How does a small helical protein grip a site made mostly of loops? Here the loops offer aromatic, leucine and proline surfaces, mixed with backbone groups that need hydrogen-bond partners and with a few acidic side chains. The target is a Streptomyces killer toxin-like beta/gamma crystallin domain-containing protein from Streptosporangiaceae, and the binder is a 76-residue minibinder.

Target sequence: MRKIHKLAVVSGAISALLLGAAPPAMAASSSCSIPLFWTTCTTGTVAANSGSHDLMVIATNCPGPLGGTTLGIKLQDVGTGQYFWHSTVPYGYARYVRVSGLYGSYKLRLDGEPTRYGQLTTNVGGWTPGLRAC

Starting binder: GLAGMSPEERAKMREFFRLFIEEVRRRGRRPSQDDLYDAFKRALRRMGLSYREAADLFLAAMEVPSLYREFLRALQ

Predicted complex (target, then binder):
């Protein structure tokens, strides 16, 4: 079976907001959503926090147009190519996970159904870890 | 993909594609994305397929040039 080229990677970056003070350090993040006809999406690369050696994983499996099953999520170490971290998100929920012990750059891959959304971000403190109903 | 499919799987692929295109064409010209979601859901339900099974069959169908052209025509 041949894998078909993935279509969507969405990255976000925020410009400095105010003049007259040192600009705040901006979080790196990357996200993706699974399009119709596909079962996967993968974010772009995000380097882990250099001081705290962590990333926040955000993944939503909210009610979608086609119904739902359990969403699979996993992290790939870009340097090794290995998928070293796996989790799931039950249908109807969003999961927020701080992943520690990270010293490289990573991608988040989703395996699921259209509209499911994933984000990998250095903004660990902006989110409370946990599982929340949509 | 198409290359790893048995004759039975290829027959399923063609039947799924036919049902999906039938549902798309019922929506008229220039179907919206919601129309495509609905058509896909109806086709997979008619065949008792999971989304993953239907997606695999559709993507295999897109490797067949005549089916790919038929799909593009249905979007017009």
């Amino acid at each position: 079976m041949r894998k078909i080229h993935k279509l969507a990677v969405v990255s976000g970056a925020i410009s400095a907001l105010l003049l007259g003070a040192a600009p705040p350090a901006m979080a790196a993040s990357s996200s993706c959503s699974i399009p119709l006809f596909w079962t996967t999406c993968t974010t772009g690369t995000v380097a882990a926090n250099s001081g705290s050696h962590d990333l926040m994983v955000i993944a939503t499996n909210c009610p979608g147009p086609l119904g739902g099953t359990t969403l699979g999520i996993k992290l790939q170490d870009v340097g090794t190519g290995q998928y070293f971290w796996h989790s799931t998100v039950p249908y109807g929920y969003a999961r927020y996970v701080r992943v520690s012990g990270l010293y490289g750059s990573y991608k988040l891959r989703l395996d699921g159904e259209p509209t499911r959304y994933g984000q990998l971000t250095t903004n660990v403190g902006g989110w409370t870890p946990g599982l929340r109903a949509c | 993909g198409l290359a790893g499919m048995s004759p039975e799987e290829r027959a399923k692929m063609r039947e799924f594609f036919r049902l999906f295109i039938e549902e798309v064409r019922r929506r008229g010209r220039r179907p919206s994305q919601d129309d495509l979601y609905d058509a896909f859901k109806r086709a997979l339900r008619r065949m008792g397929l999971s989304y993953r099974e239907a997606a695999d069959l559709f993507l295999a169908a897109m490797e067949v040039p005549s089916l790919y052209r038929e799909f593009l025509r249905a979007l017009q």

All structures and changes in binding are computed predictions, unconfirmed by measurement. Every replacement is in the binder, and each variant is compared with the parent sequence, the best design up to that point.

## Variant 1

Is the interaction with the target likely to be reinforced by L59->H and Y68->H?

Result: Yes, likely reinforced. Binder L59, in helix 3, only packs against target F37. Histidine keeps that contact, reaches target W38 and hydrogen-bonds to the F37 backbone, which a leucine side chain cannot do. This plausibly explains the gain, since position 68 makes no steady contact before or after, but neither replacement is tested alone. Both enter the parent sequence.

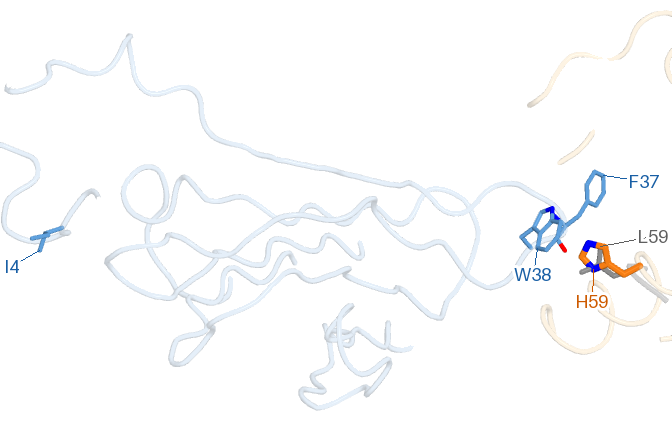
L59->H beside target F37 and W38, with the old side chain gray, the new one orange and target residues blue. Dashes in these pictures mark polar contacts in a single prediction; a bond that most other predictions lack is treated as absent in the text.

## Variant 2

Is the variant with Y51->R, R52->K and F58->Y expected to bind less well than the parent sequence?

Result: Yes, much weaker binding is predicted, with no reliable pose. All three positions lie in helix 3. Binder Y51 hydrogen-bonds to the backbone of target F37 and W38 and lies against those residues, T39, L66, E113 and P114. Flexible, charged arginine probably substitutes poorly for that ring. The binder's R52 hydrogen bond to target T39 and its F58 contact with target F37 are also at stake.

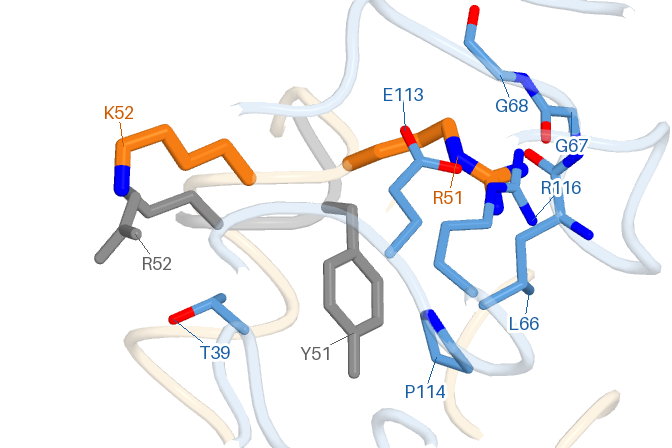
Y51->R and R52->K, overlaid on the parent pose near target T39, L66 and E113.

## Variant 3

What effect on complex formation would you predict for K12->R, E70->Q and L72->K?

Result: Complex formation is predicted to be essentially unaffected. Neither the old nor the new side chains, in helices 1 and 4, steadily touch the target. The parent sequence stays.

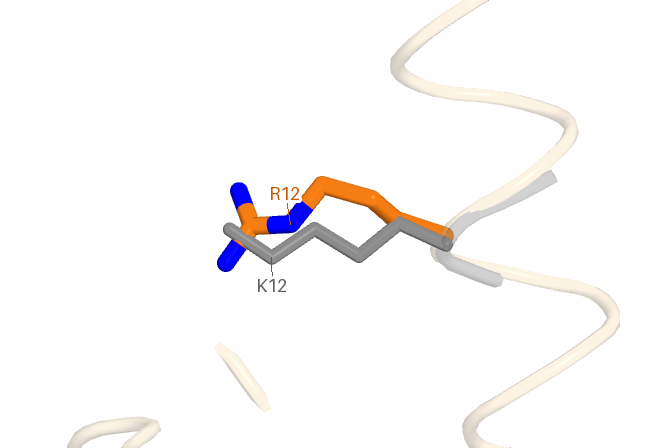
K12->R, with no target residue close enough to draw.

## Variant 4

Are Y37->F, Y51->R and F58->W likely to reinforce the interaction?

Result: No, it is likely severely undermined, and the pose is uncertain. Binder Y37, in helix 2, rests on target L36, P65 and P114, and phenylalanine retains its ring. Losing the Y51 ring, or crowding target F37 with tryptophan at position 58, may matter more.

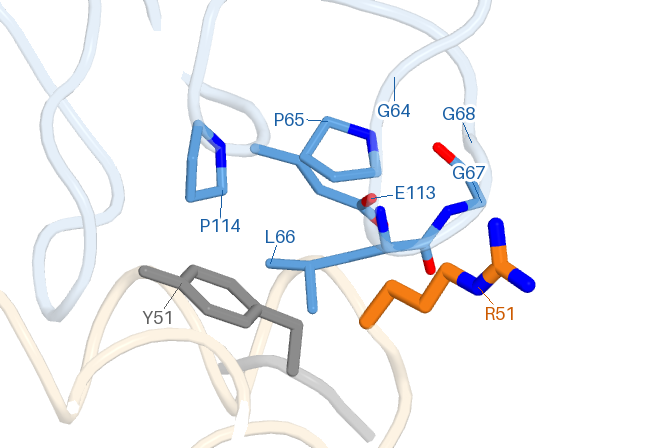
Y51->R, overlaid on the parent pose near target P65, L66 and P114.

## Variant 5

Is weaker binding expected with F40->L, K41->F and A55->I?

Result: Yes, far weaker binding is expected, without a dependable pose. In helix 2, binder F40 contacts target L36 and F37, while K41 lies against target L66 and hydrogen-bonds to the P65 backbone. A phenylalanine side chain cannot supply that bond. Binder A55 just grazes target F37 and T39, and branched isoleucine may not fit there.

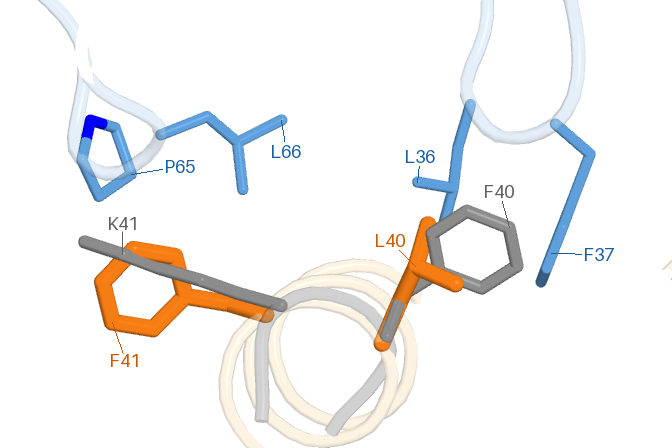
K41->F and F40->L near target L36, F37, P65 and L66.

## Variant 6

How is complex formation predicted to respond to Y37->V, R52->Y and H59->Y?

Result: It is predicted to be strongly disfavoured, and no convincing pose emerges. Valine probably falls short of the target prolines that binder Y37 covers. The bulky tyrosines may also fail to reproduce the hydrogen bonds from binder R52 and H59 to target T39 and F37.

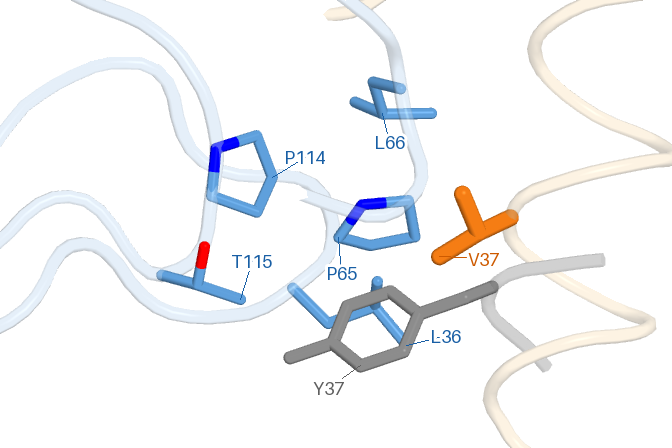
Y37->V near target L36, P65 and P114.

## Variant 7

Is the interaction likely to be reinforced by L19->I and A60->G?

Result: No, likely left as is. These positions in helices 1 and 3 have no lasting target contact in either form. Glycine can destabilize a helix, but no cost is apparent here. Neither replacement is kept.

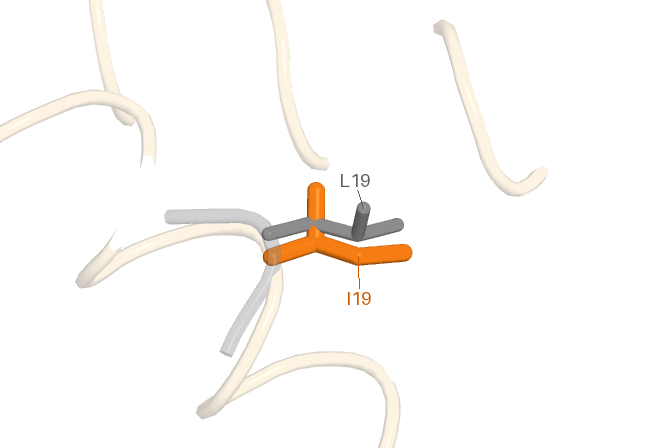
L19->I, with no target residue within drawing range.

## Variant 8

Would the variant with Y37->F, Y51->T and R52->E be expected to bind less well?

Result: Yes, much weaker binding is predicted, with the binder's placement in doubt. Threonine has a hydroxyl but is probably too short to span the surface that binder Y51 covers. Glutamate reverses the charge at position 52, beside target T39 in a site containing acidic residues. Position 37 loses only its hydroxyl.

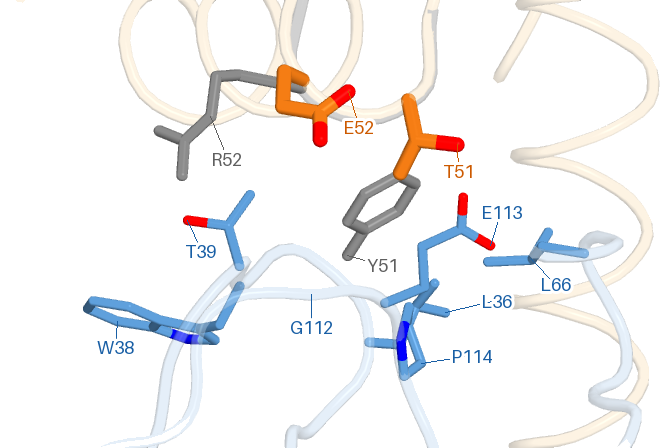
Y51->T and R52->E, overlaid on the parent pose near target W38, T39 and E113.

## Variant 9

Predict the outcome of L36->Y and Y51->M on complex formation.

Result: Complex formation is predicted to be heavily disfavoured, with no trustworthy pose. Methionine is hydrophobic but lacks the ring and hydroxyl that binder Y51 presents to target F37 and W38. The binder's L36, in helix 2, only brushes the target's own L36, and tyrosine may be too large there.

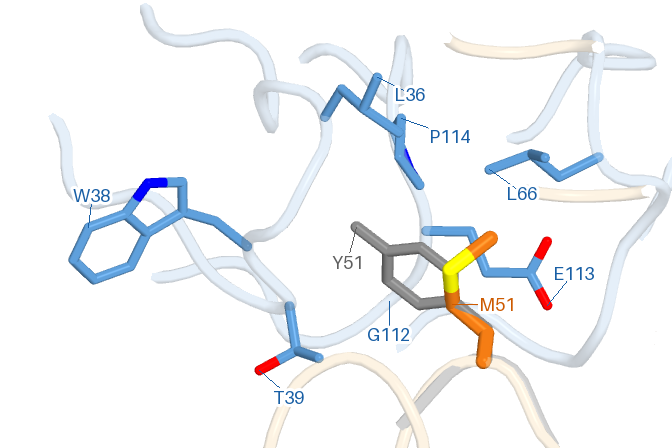
Y51->M, overlaid on the parent pose near target W38, L66 and P114.

## Variant 10

Are F20->Y and Y51->F likely to reinforce the interaction?

Result: No, it is likely greatly undermined, and the pose is unresolved. Both rings remain, so the hydroxyls are the suspects. Position 51 loses the group able to hydrogen-bond to the target backbone. Position 20, in helix 1, gains a polar group near its nonpolar contact with target F37. Either could be responsible.

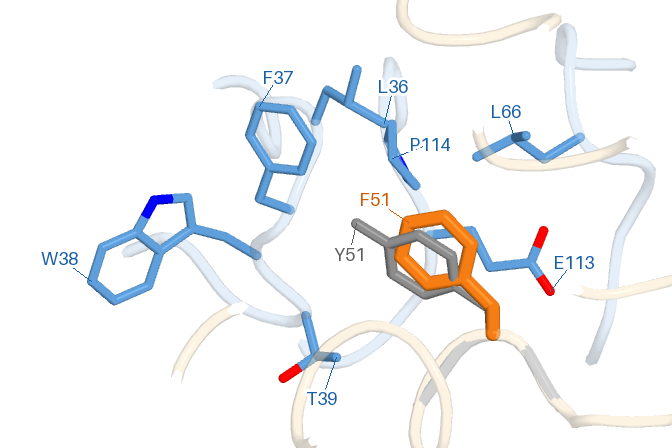
Y51->F, overlaid on the parent pose near target F37, W38 and T39.

## Variant 11

Is weaker binding to be expected from F40->Y, R52->L and F58->H?

Result: Yes, far weaker binding is predicted, with no reliable pose. Binder F40 and F58 both press on target F37, and more polar rings may suit that greasy contact poorly. Leucine at position 52 also cannot hydrogen-bond to target T39 through its side chain.

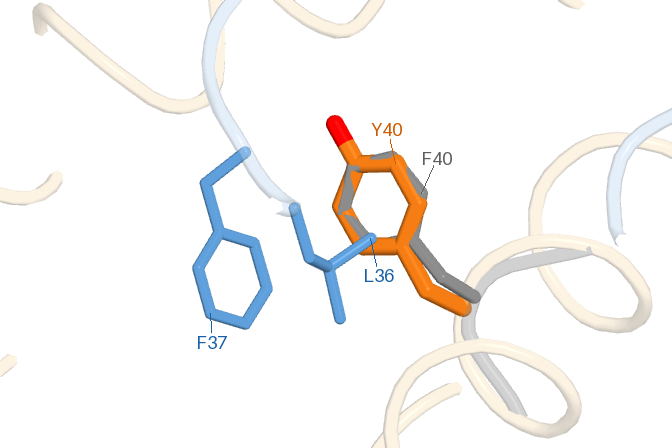
F40->Y, overlaid on the parent pose near target L36 and F37.

## Variant 12

What would you predict for complex formation with F20->H, K41->W and A55->F?

Result: It is predicted to be strongly disfavoured, leaving the pose uncertain. Histidine brings polarity to the binder's F20 contact with target F37, and tryptophan removes the lysine amine that can bond to target P65. Phenylalanine probably needs more room than position 55 has beside target F37 and T39.

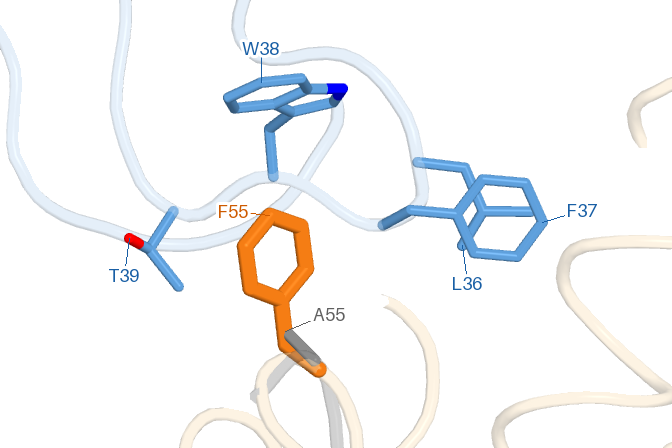
A55->F, overlaid on the parent pose near target F37, W38 and T39.

## Variant 13

Is the interaction likely to be reinforced by F40->L, R42->A and S50->T?

Result: Yes, likely reinforced. Binder L40 keeps the contact with target F37 and trades target L36 for L66. Positions 42, in helix 2, and 50, in a loop, make no steady contact before or after. Elsewhere, binder R52 gains a salt bridge to target D111, and binder L36 and A55 settle against target L36 and F37 respectively, while binder F71 leaves F37.

The smaller leucine may let the surfaces seat differently, though its contribution is not isolated. Its presence here suggests that variant 5 suffers from its other replacements. All three join the parent sequence.

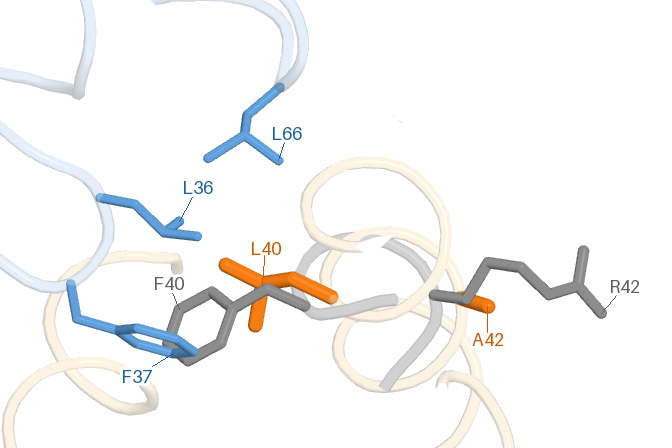
F40->L and R42->A, shown with target L36, F37 and L66.

## Variant 14

Is the variant with A11->E, Q33->V and L72->K expected to bind less well?

Result: No, comparable binding is expected. Binder Q33, in helix 2, only skims target L36, and valine gives up that marginal contact. Positions 11 and 72 remain without steady contacts. The parent sequence is retained.

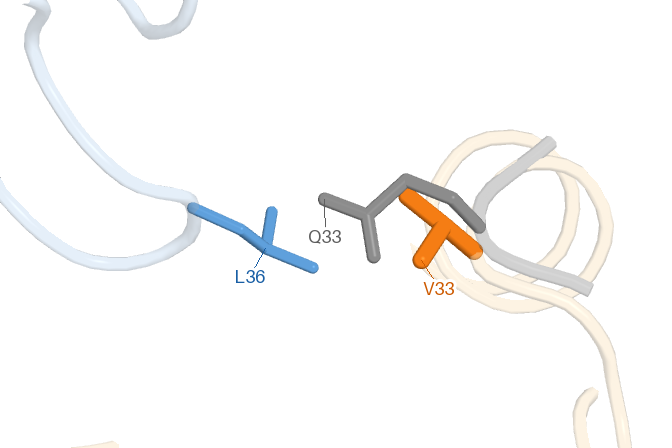
Q33->V near target L36.

## Variant 15

Predict the outcome of D34->S and A55->S on complex formation.

Result: They are predicted to leave it about the same. Position 34, in helix 2, does not engage the target in either form. Serine at position 55 exchanges packing against target F37 for a hydrogen bond to its backbone, perhaps an even trade. Neither replacement is carried forward.

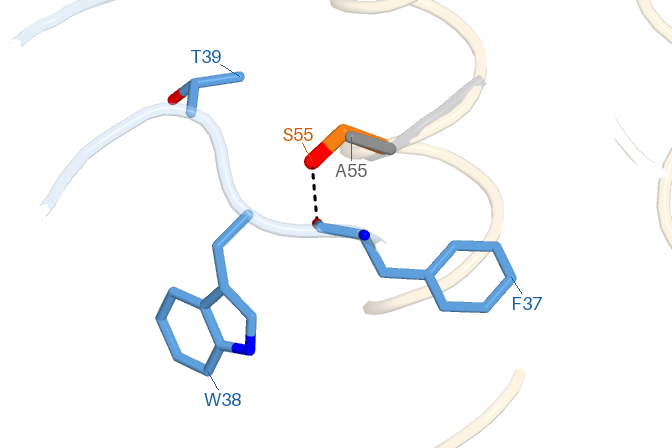
A55->S near target F37, W38 and T39.

## Variant 16

Are K41->V, Y51->F and R52->D likely to reinforce the interaction?

Result: No, it is likely severely undermined, with no dependable pose. Valine and phenylalanine lack the groups with which binder K41 and Y51 can bond to the target backbone. Aspartate puts a negative charge where binder R52 pairs with target D111, probably turning attraction into repulsion.

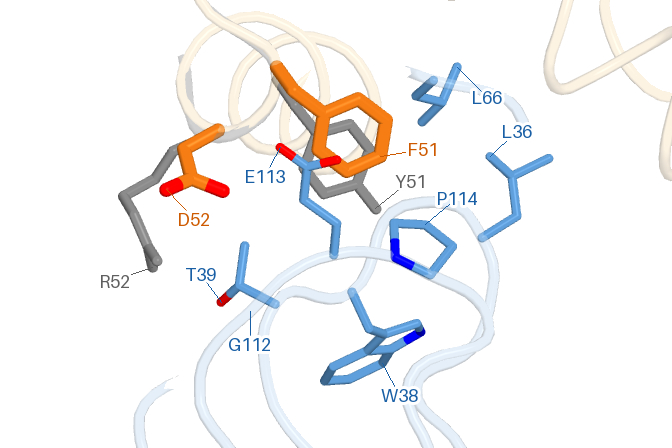
Y51->F and R52->D, overlaid on the parent pose near target W38, T39 and E113.

## What does this target want from a binder?

The best design is variant 13, carrying F40->L, R42->A, S50->T, L59->H and Y68->H. It is predicted to bind far better than the starting binder, with a confidently modelled interface.

Final binder: GLAGMSPEERAKMREFFRLFIEEVRRRGRRPSQDDLYDALKAALRRMGLTYREAADLFHAAMEVPSLHREFLRALQ

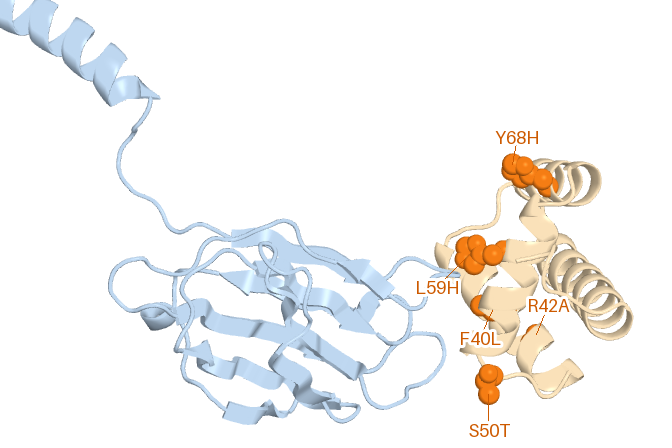
The whole final complex, with the target pale blue, the binder pale orange and side chains that differ from the start as orange spheres.

The predictions favour a largely nonpolar cradle for target F37, formed by binder F20, L40, A55 and F58, with binder L36 and Y37 covering the neighbouring leucine and proline surfaces. They also favour side chains that combine packing with hydrogen bonding: binder Y51 and H59 at the target's F37 and W38, K41 at its P65 and L66, and R52 at its T39, with a salt bridge to D111. Position 55 appears to need a small residue, alanine or serine.

The predictions argue against replacing binder Y37, K41, Y51 or R52, putting polar rings at positions 20, 40 or 58, or adding bulk at 55. These cautions are inferences, because every variant combines replacements. Variants confined to positions with little or no target contact leave predicted binding about the same.